Interviewer: The target is a peptidoglycan binding-like domain-containing protein from Clostridium.

Target sequence: MTSKNYKEACLNVYKSGYCTDHEYPEKLIAIIEENKLYVYDAAPISKISKNVSTEDIKYVQKCLNLMKIRDVNNNALIIDGAIGPLTLSAIKKLQQILNLSTYGICGPVVLSEIKSIMEKPLCSLKSTVYKTAIRYIQWRTYAVIDGIYEDETVIHVKEYQKNNKLIADGIVGNATWQCLLS

Starting minibinder sequence: NLERKLEKFFIELNELVKKGENENFPIIMNIFTDMFISGLSEDDFIKVAKELLIDFPDDEEVQKILKKLLKELQ

Predicted starting complex, target first:
Amino acid sequence: MTSKNYKEACLNVYKSGYCTDHEYPEKLIAIIEENKLYVYDAAPISKISKNVSTEDIKYVQKCLNLMKIRDVNNNALIIDGAIGPLTLSAIKKLQQILNLSTYGICGPVVLSEIKSIMEKPLCSLKSTVYKTAIRYIQWRTYAVIDGIYEDETVIHVKEYQKNNKLIADGIVGNATWQCLLS
Amino acid sequence: NLERKLEKFFIELNELVKKGENENFPIIMNIFTDMFISGLSEDDFIKVAKELLIDFPDDEEVQKILKKLLKELQ
């Protein structure tokens, strides 16, 4: 259902007089109407959280490149410390992989998630603590991205390890991490 | 029922945006307006509110309105 259909459906019911509850969120609809032009006619607002520096943005860009997360044109990011459309697209891709909201803010949430992956935690069968790292591993190995390291993930990690001339033990330790983050 | 809970939030947020004293409120309004138009679930609103609390840790006004929303939704 498109957002346009929601507005029209509410207005049609109200105008017909079928619904006797005239208090059905008219103020909410008015506020949405006032602000929807901003959503429809302009690019989504992407802001840098005031709690991240230019150097933090460069770190994010560098890490996204190491993680093989590309922009919409399938290119590595320029490490310039600026949030342009290309860097934003890569951040939104990471957010999707990690099951974060994709609201496009490069801030403490994104920075913390990247740092946790860069810590290269040991991930193996029945690991439950490192959901962020597990989701990233699953994405890179074409496993189901659910943050649950079980038999299906082990199979895909072993295949990745074989294809990269690693010991195919299904365990993501230092050697496998160095390969994932090259 | 979600829409009635959100109406209170959007009314307060809209007033804060119109004051023009905090540049973070237009950003937050845009995010939640897009979520509402997209028909996202109550759980999605909770998730976003929690993440925004982390992304704006030093903004007491943002903390206040988002915590109020979470109290209504949880």

Designer: Every structure here is modeled, and every effect on binding is a prediction rather than a measurement.

Interviewer: In the first round, does p.Glu3Gln + p.Asp34Lys weaken the binder's predicted hold on the target?

Designer: No, it is about unchanged, so the starting design remains the current lead. In the binder's first helix, Glu3 rests against target Tyr24 and Leu28, whereas Gln3 meets target Cys10. In its second helix, Lys34 keeps the contact with target Val39 but brings a positive charge near target Lys92.

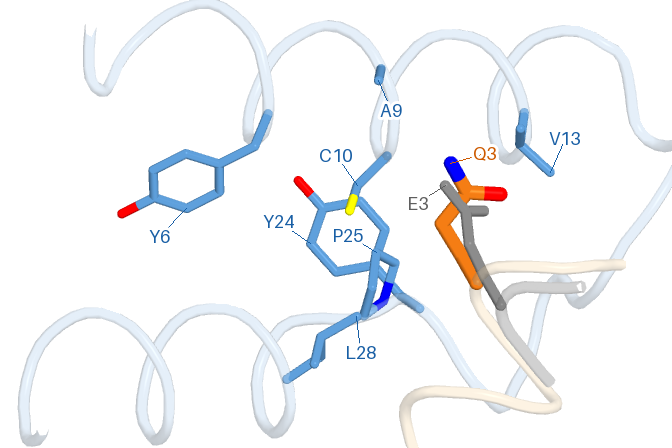
The p.Glu3Gln edit, with the old side chain gray, the new one orange, and target residues including Cys10, Tyr24 and Leu28 blue. Dashes in these pictures mark polar contacts in a single prediction; a bond that most other predictions lack is treated as absent in the text.

Interviewer: Is predicted binding lost with p.Glu3Ile + p.Ile37Asp?

Designer: No, it's gained, and this becomes the current lead. Ile3 settles against target Val13, Tyr18 and Pro25, a largely nonpolar patch that plausibly suits it better than a charged group. In the second helix, Asp37 trades isoleucine's contacts with target Ser3, Ile32 and Lys36 for a salt bridge to that lysine. Either edit could be responsible.

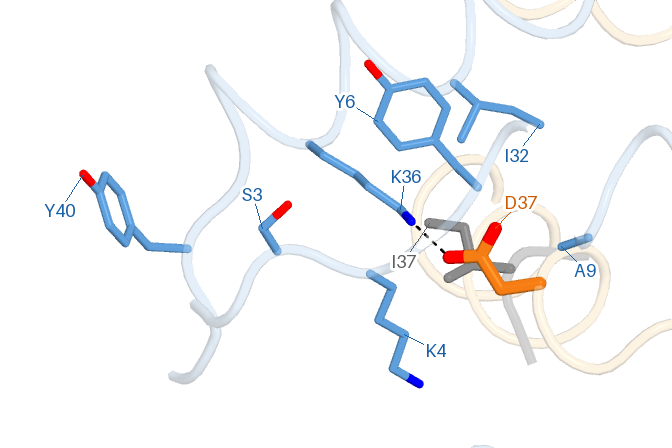
The p.Ile37Asp edit near target Ser3, Ile32 and Lys36.

Interviewer: Would p.Met29Leu + p.Asp37Ile make a stronger or a weaker candidate?

Designer: Weaker, the prediction suggests, so neither edit stays. Leu29, in the second helix, touches target Asn35 as methionine does. Ile37 gives up the salt bridge to lie against target Tyr6, Ile32 and Tyr40. The cost could come from the lost charge pair or from leucine's less flexible shape.

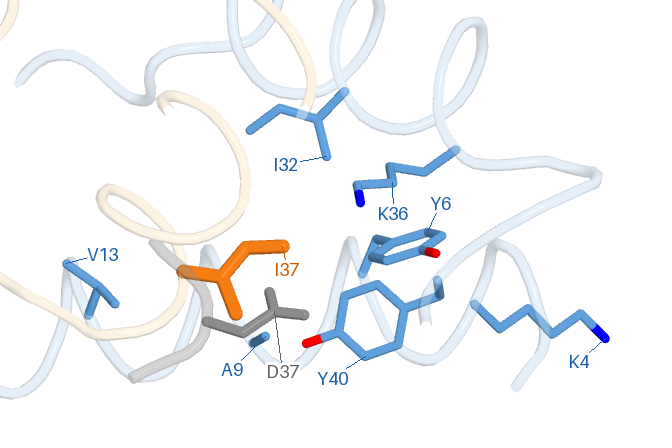
The p.Asp37Ile edit near target Tyr6, Ile32, Lys36 and Tyr40.

Interviewer: Is the p.Ile27Trp + p.Asn30Tyr variant predicted to bind more strongly than the current lead?

Designer: No, more weakly, and it is set aside. Both sites are in the second helix. Trp27 keeps target Pro44 and exchanges target Ile48 for Ile105, while Tyr30 stays against target Val39. The binder's third helix loses its contacts with target Tyr103, including a hydrogen bond from Asp55, so the bulky rings may disturb the neighboring fit.

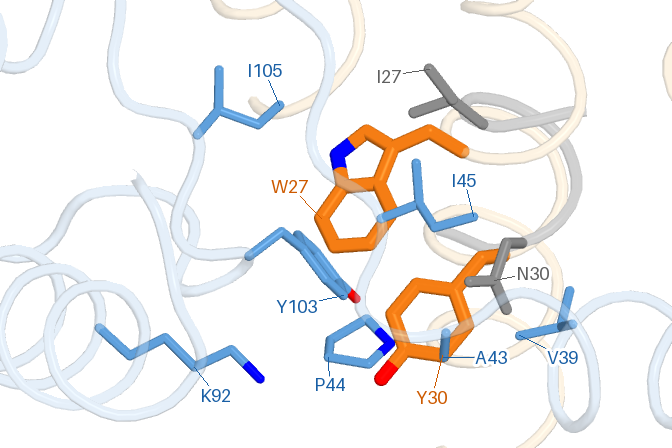
The p.Ile27Trp + p.Asn30Tyr edits near target Val39, Pro44, Tyr103 and Ile105.

Interviewer: Does p.Ile31Val + p.Pro57Ser make this a weaker binder in the model?

Designer: Yes, far weaker, so the current lead stands. Val31, in the second helix, still meets target Tyr103, and Ser57, like the proline it replaces, only grazes target Asn51 from a loop. Binder Glu51 stops nestling against target Ser101, but the contacts don't explain so large a drop.

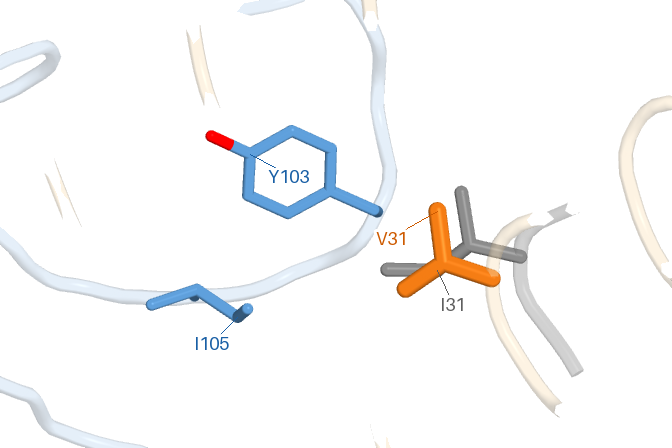
The p.Ile31Val edit near target Tyr103 and Ile105.

Interviewer: Is modeled binding lost with p.Phe36Tyr + p.Glu51Lys?

Designer: Yes, it declines sharply, with no reliable placement on the target, and both edits are dropped. In the current lead, Phe36 of the second helix sits among target Cys10, Val13, Leu28 and Ile32, where an added hydroxyl may be hard to accommodate. Glu51 of the third helix hydrogen-bonds to target Ser101, including its backbone. Lysine reverses the charge and cannot accept those bonds. Either change might be enough.

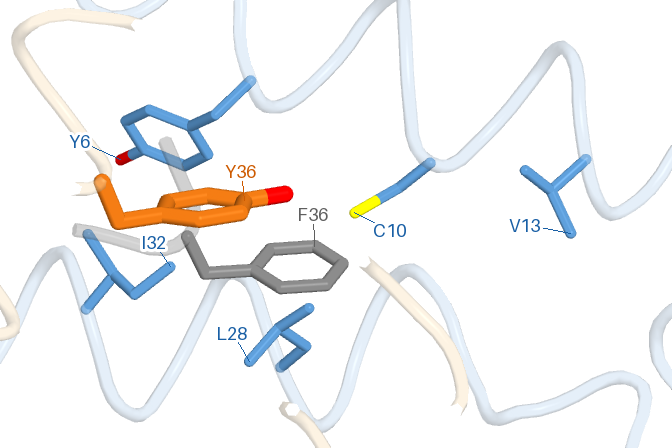
The p.Phe36Tyr edit near target Cys10, Val13, Leu28 and Ile32.

Interviewer: Would p.Glu23Tyr + p.Phe56Ile be a stronger or a weaker candidate?

Designer: Much weaker, by prediction, and it isn't kept. The model finds no convincing arrangement for the complex. Both are loop positions in the binder: Glu23 forms a salt bridge with target Lys47, and Phe56 leans on target Ile48 and Ile105. Tyrosine removes the charge, and isoleucine may not cover what the flat ring does.

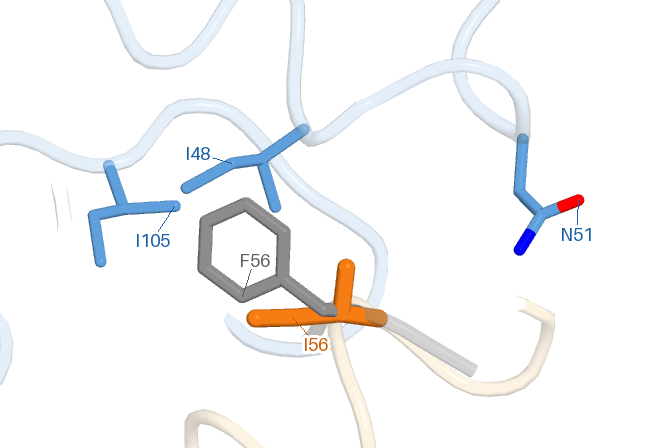
The p.Phe56Ile edit near target Ile48, Asn51 and Ile105.

Interviewer: Is p.Phe36His + p.Lys47His expected to bind more strongly than the current lead?

Designer: No, far more weakly, so it is discarded. His36 keeps target Ile32 and picks up Tyr24, but leaves Cys10, Val13 and Leu28. In the third helix, His47 loses lysine's hydrogen bond to the backbone of target Asn99 and merely brushes that loop. Both rounds that put a more polar ring at binder position 36 fare badly, suggesting a preference for phenylalanine, though each also alters the third helix.

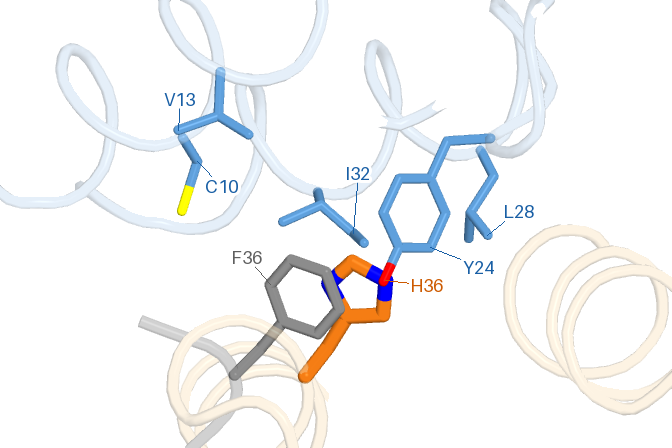
The p.Phe36His edit near target Cys10, Val13, Tyr24, Leu28 and Ile32.

Interviewer: Does p.Asp37Ile + p.Val48Ala weaken predicted binding?

Designer: No, it strengthens it, giving a new current lead. Ile37 exchanges the salt bridge for contact with target Ile32. In the third helix, Val48 rests on target Tyr103, whereas Ala48 makes a backbone hydrogen bond to target Ser101, perhaps because a smaller side chain allows a closer approach. Since restoring Ile37 also features in a losing pair, the accompanying edit seems to matter, and the Asp37 salt bridge looks dispensable.

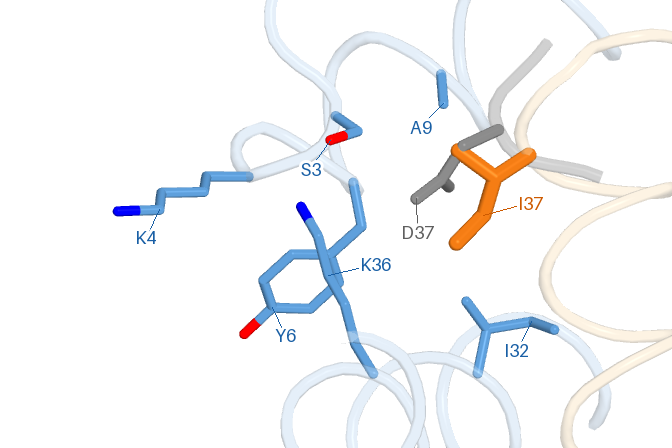
The p.Asp37Ile edit near target Tyr6, Ile32 and Lys36.

Interviewer: Is binding lost in the prediction with p.Leu2Ile + p.Asp55Ala?

Designer: Yes, it falls steeply, and the current lead stays. Near the start of the first helix, Ile2 loses leucine's contact with target Tyr18. In the third helix, Asp55 hydrogen-bonds to target Tyr103 and the backbone of target Val109, while fitting against target Ile105 and Pro108. Ala55 does none of this, only skimming target Ile48, and the binder shifts position. An anchor has probably been removed.

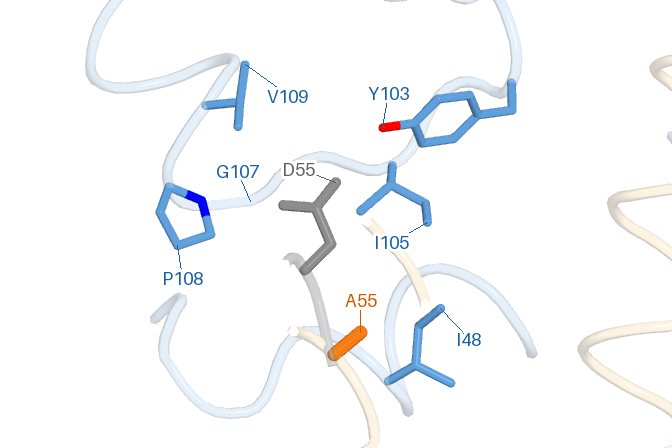
The p.Asp55Ala edit near target Tyr103, Ile105, Pro108 and Val109.

Interviewer: Would p.Ile31Leu + p.Asp55His give a stronger or a weaker candidate?

Designer: Far weaker, it seems from the model, which cannot place it with confidence, so it is rejected. Ile31 lies against target Tyr103 and Ile105, and leucine branches differently. Histidine is bulkier than Asp55 and lacks its carboxylate. Every replacement tried at either position accompanies a large drop, hinting at a precise fit, although none is made alone.

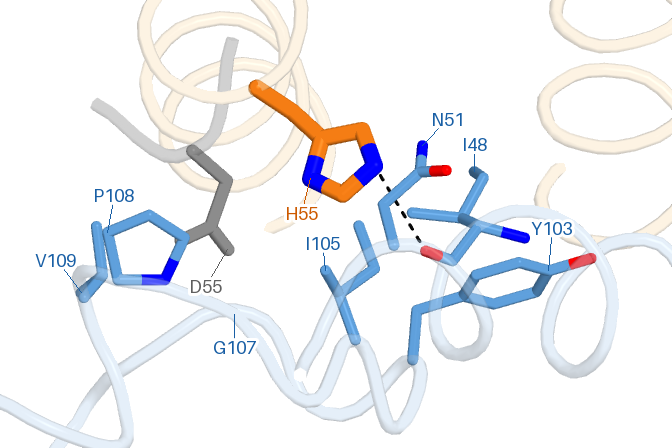
The p.Asp55His edit near target Tyr103, Ile105 and Val109.

Interviewer: Is the p.Ser38Glu + p.Leu40Lys variant a stronger predicted binder than the current lead?

Designer: Yes, stronger, and it takes over as the current lead. Neither serine nor glutamate at position 38, in the second helix, has a lasting target contact. In the following loop, Lys40 keeps leucine's backbone hydrogen bond to target Tyr18. Nearby, binder Asp34 gains a salt bridge with target Lys36, and binder Ile37 now touches that lysine too. The benefit may therefore be indirect.

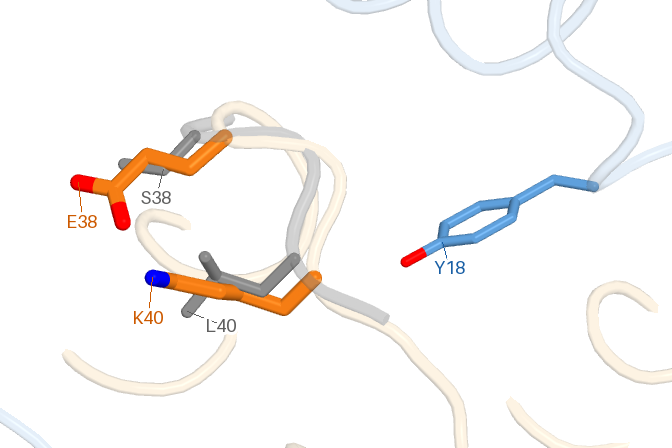
The p.Ser38Glu + p.Leu40Lys edits, with target Tyr18.

Interviewer: Does p.Ile3Ala + p.Arg4Tyr make the modeled binding weaker?

Designer: No, it is essentially unchanged, and the current lead is retained. Ile3 contacts target Tyr18, Cys19, Pro25 and Leu28, while Ala3 only just reaches Tyr18 and Cys19. Next door, Tyr4 meets target Tyr24, where arginine has no stable partner. The new ring may offset the lost packing, or position 3 may simply be tolerant.

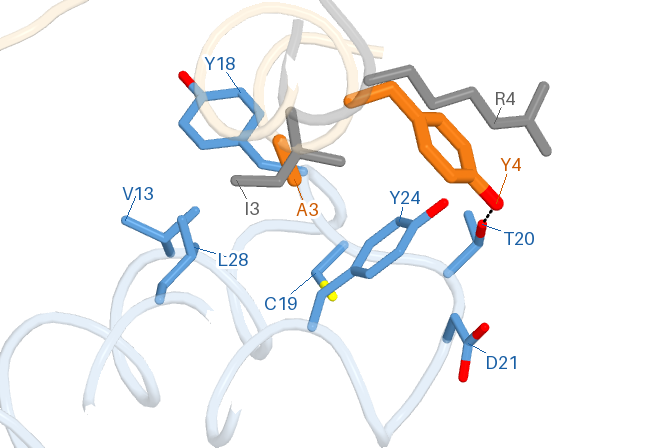
The p.Ile3Ala + p.Arg4Tyr edits near target Tyr18, Cys19, Tyr24 and Leu28.

Interviewer: Is predicted binding lost with p.Glu7Ser + p.Thr33Val?

Designer: No, it's roughly preserved, and the current lead holds. In the first helix, Ser7 touches target Tyr24 in place of glutamate's Leu28. In the second, Val33, shaped like threonine but nonpolar, keeps target Ile32 and adds target Asn35. The binder shifts, and its Asn14 hydrogen bond and Asp34 salt bridge disappear, while its Ile3 finds target Ala9, Cys10 and Val13. Gains and losses may cancel.

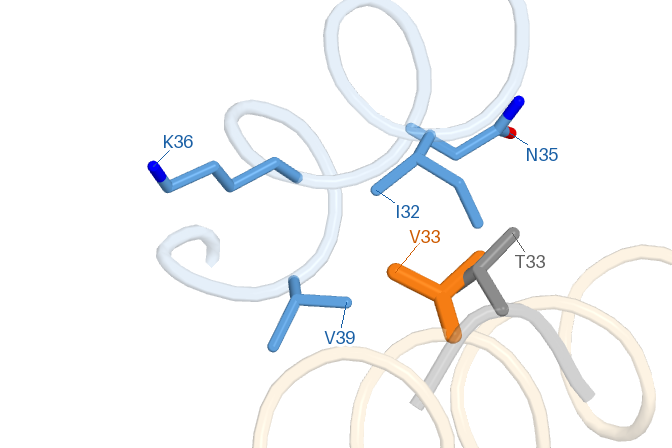
The p.Thr33Val edit near target Ile32 and Asn35.

Interviewer: Would p.Leu2Val + p.Ile27Val be a stronger or a weaker candidate?

Designer: Neither; the prediction is about equivalent, so they are not carried forward. Val2 loses contact with target Tyr18, while Val27 meets target Ile45 and Ile48, where isoleucine only grazes target Lys47. Losing the Tyr18 contact seems affordable here, which points toward Asp55 as the likelier cause of the drop with p.Leu2Ile + p.Asp55Ala.

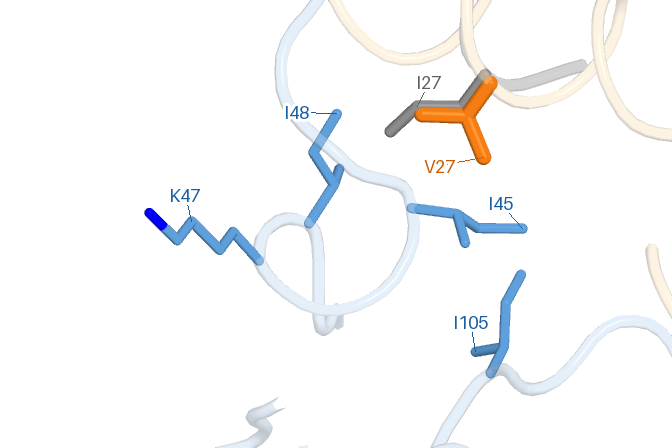
The p.Ile27Val edit near target Ile45, Lys47 and Ile48.

Interviewer: Which design comes out best overall?

Designer: The one carrying p.Glu3Ile + p.Ser38Glu + p.Leu40Lys + p.Val48Ala, with position 37 back at isoleucine. It is predicted to bind far better than the starting design, with a confidently modeled interface.

Final sequence: NLIRKLEKFFIELNELVKKGENENFPIIMNIFTDMFIEGKSEDDFIKAAKELLIDFPDDEEVQKILKKLLKELQ

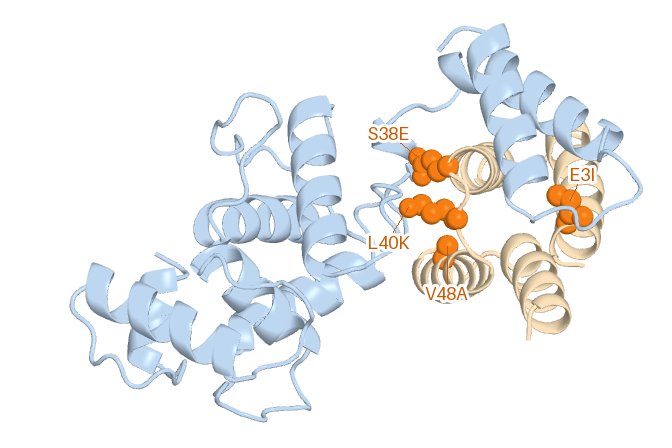
The final complex, with the target pale blue, the binder pale orange, and side chains that differ from the start as orange spheres.

Interviewer: What does this target want from a binder?

Designer: The predictions favor covering two regions, though paired edits leave individual contributions uncertain. The first is the largely nonpolar surface around target Val13, Leu28, Ile31 and Ile32. It suits hydrophobic side chains, notably binder Phe36, supported by Ile3, Phe10, Ile11 and Ile37. The second runs from target Asn99 to Val109. There the predictions favor hydrogen bonds from binder Lys47, Glu51 and Asp55, a small residue at 48, and nonpolar packing from Ile31 and Phe56.

Binder positions 2, 3, 4, 7 and 33 appear more forgiving, and charged residues at 38 and 40 are favored as a pair. The predictions argue against polar rings at binder position 36, bulky aromatics at 27 and 30 together, reshaping Ile31 or Phe56, and removing the carboxylates at 51 and 55.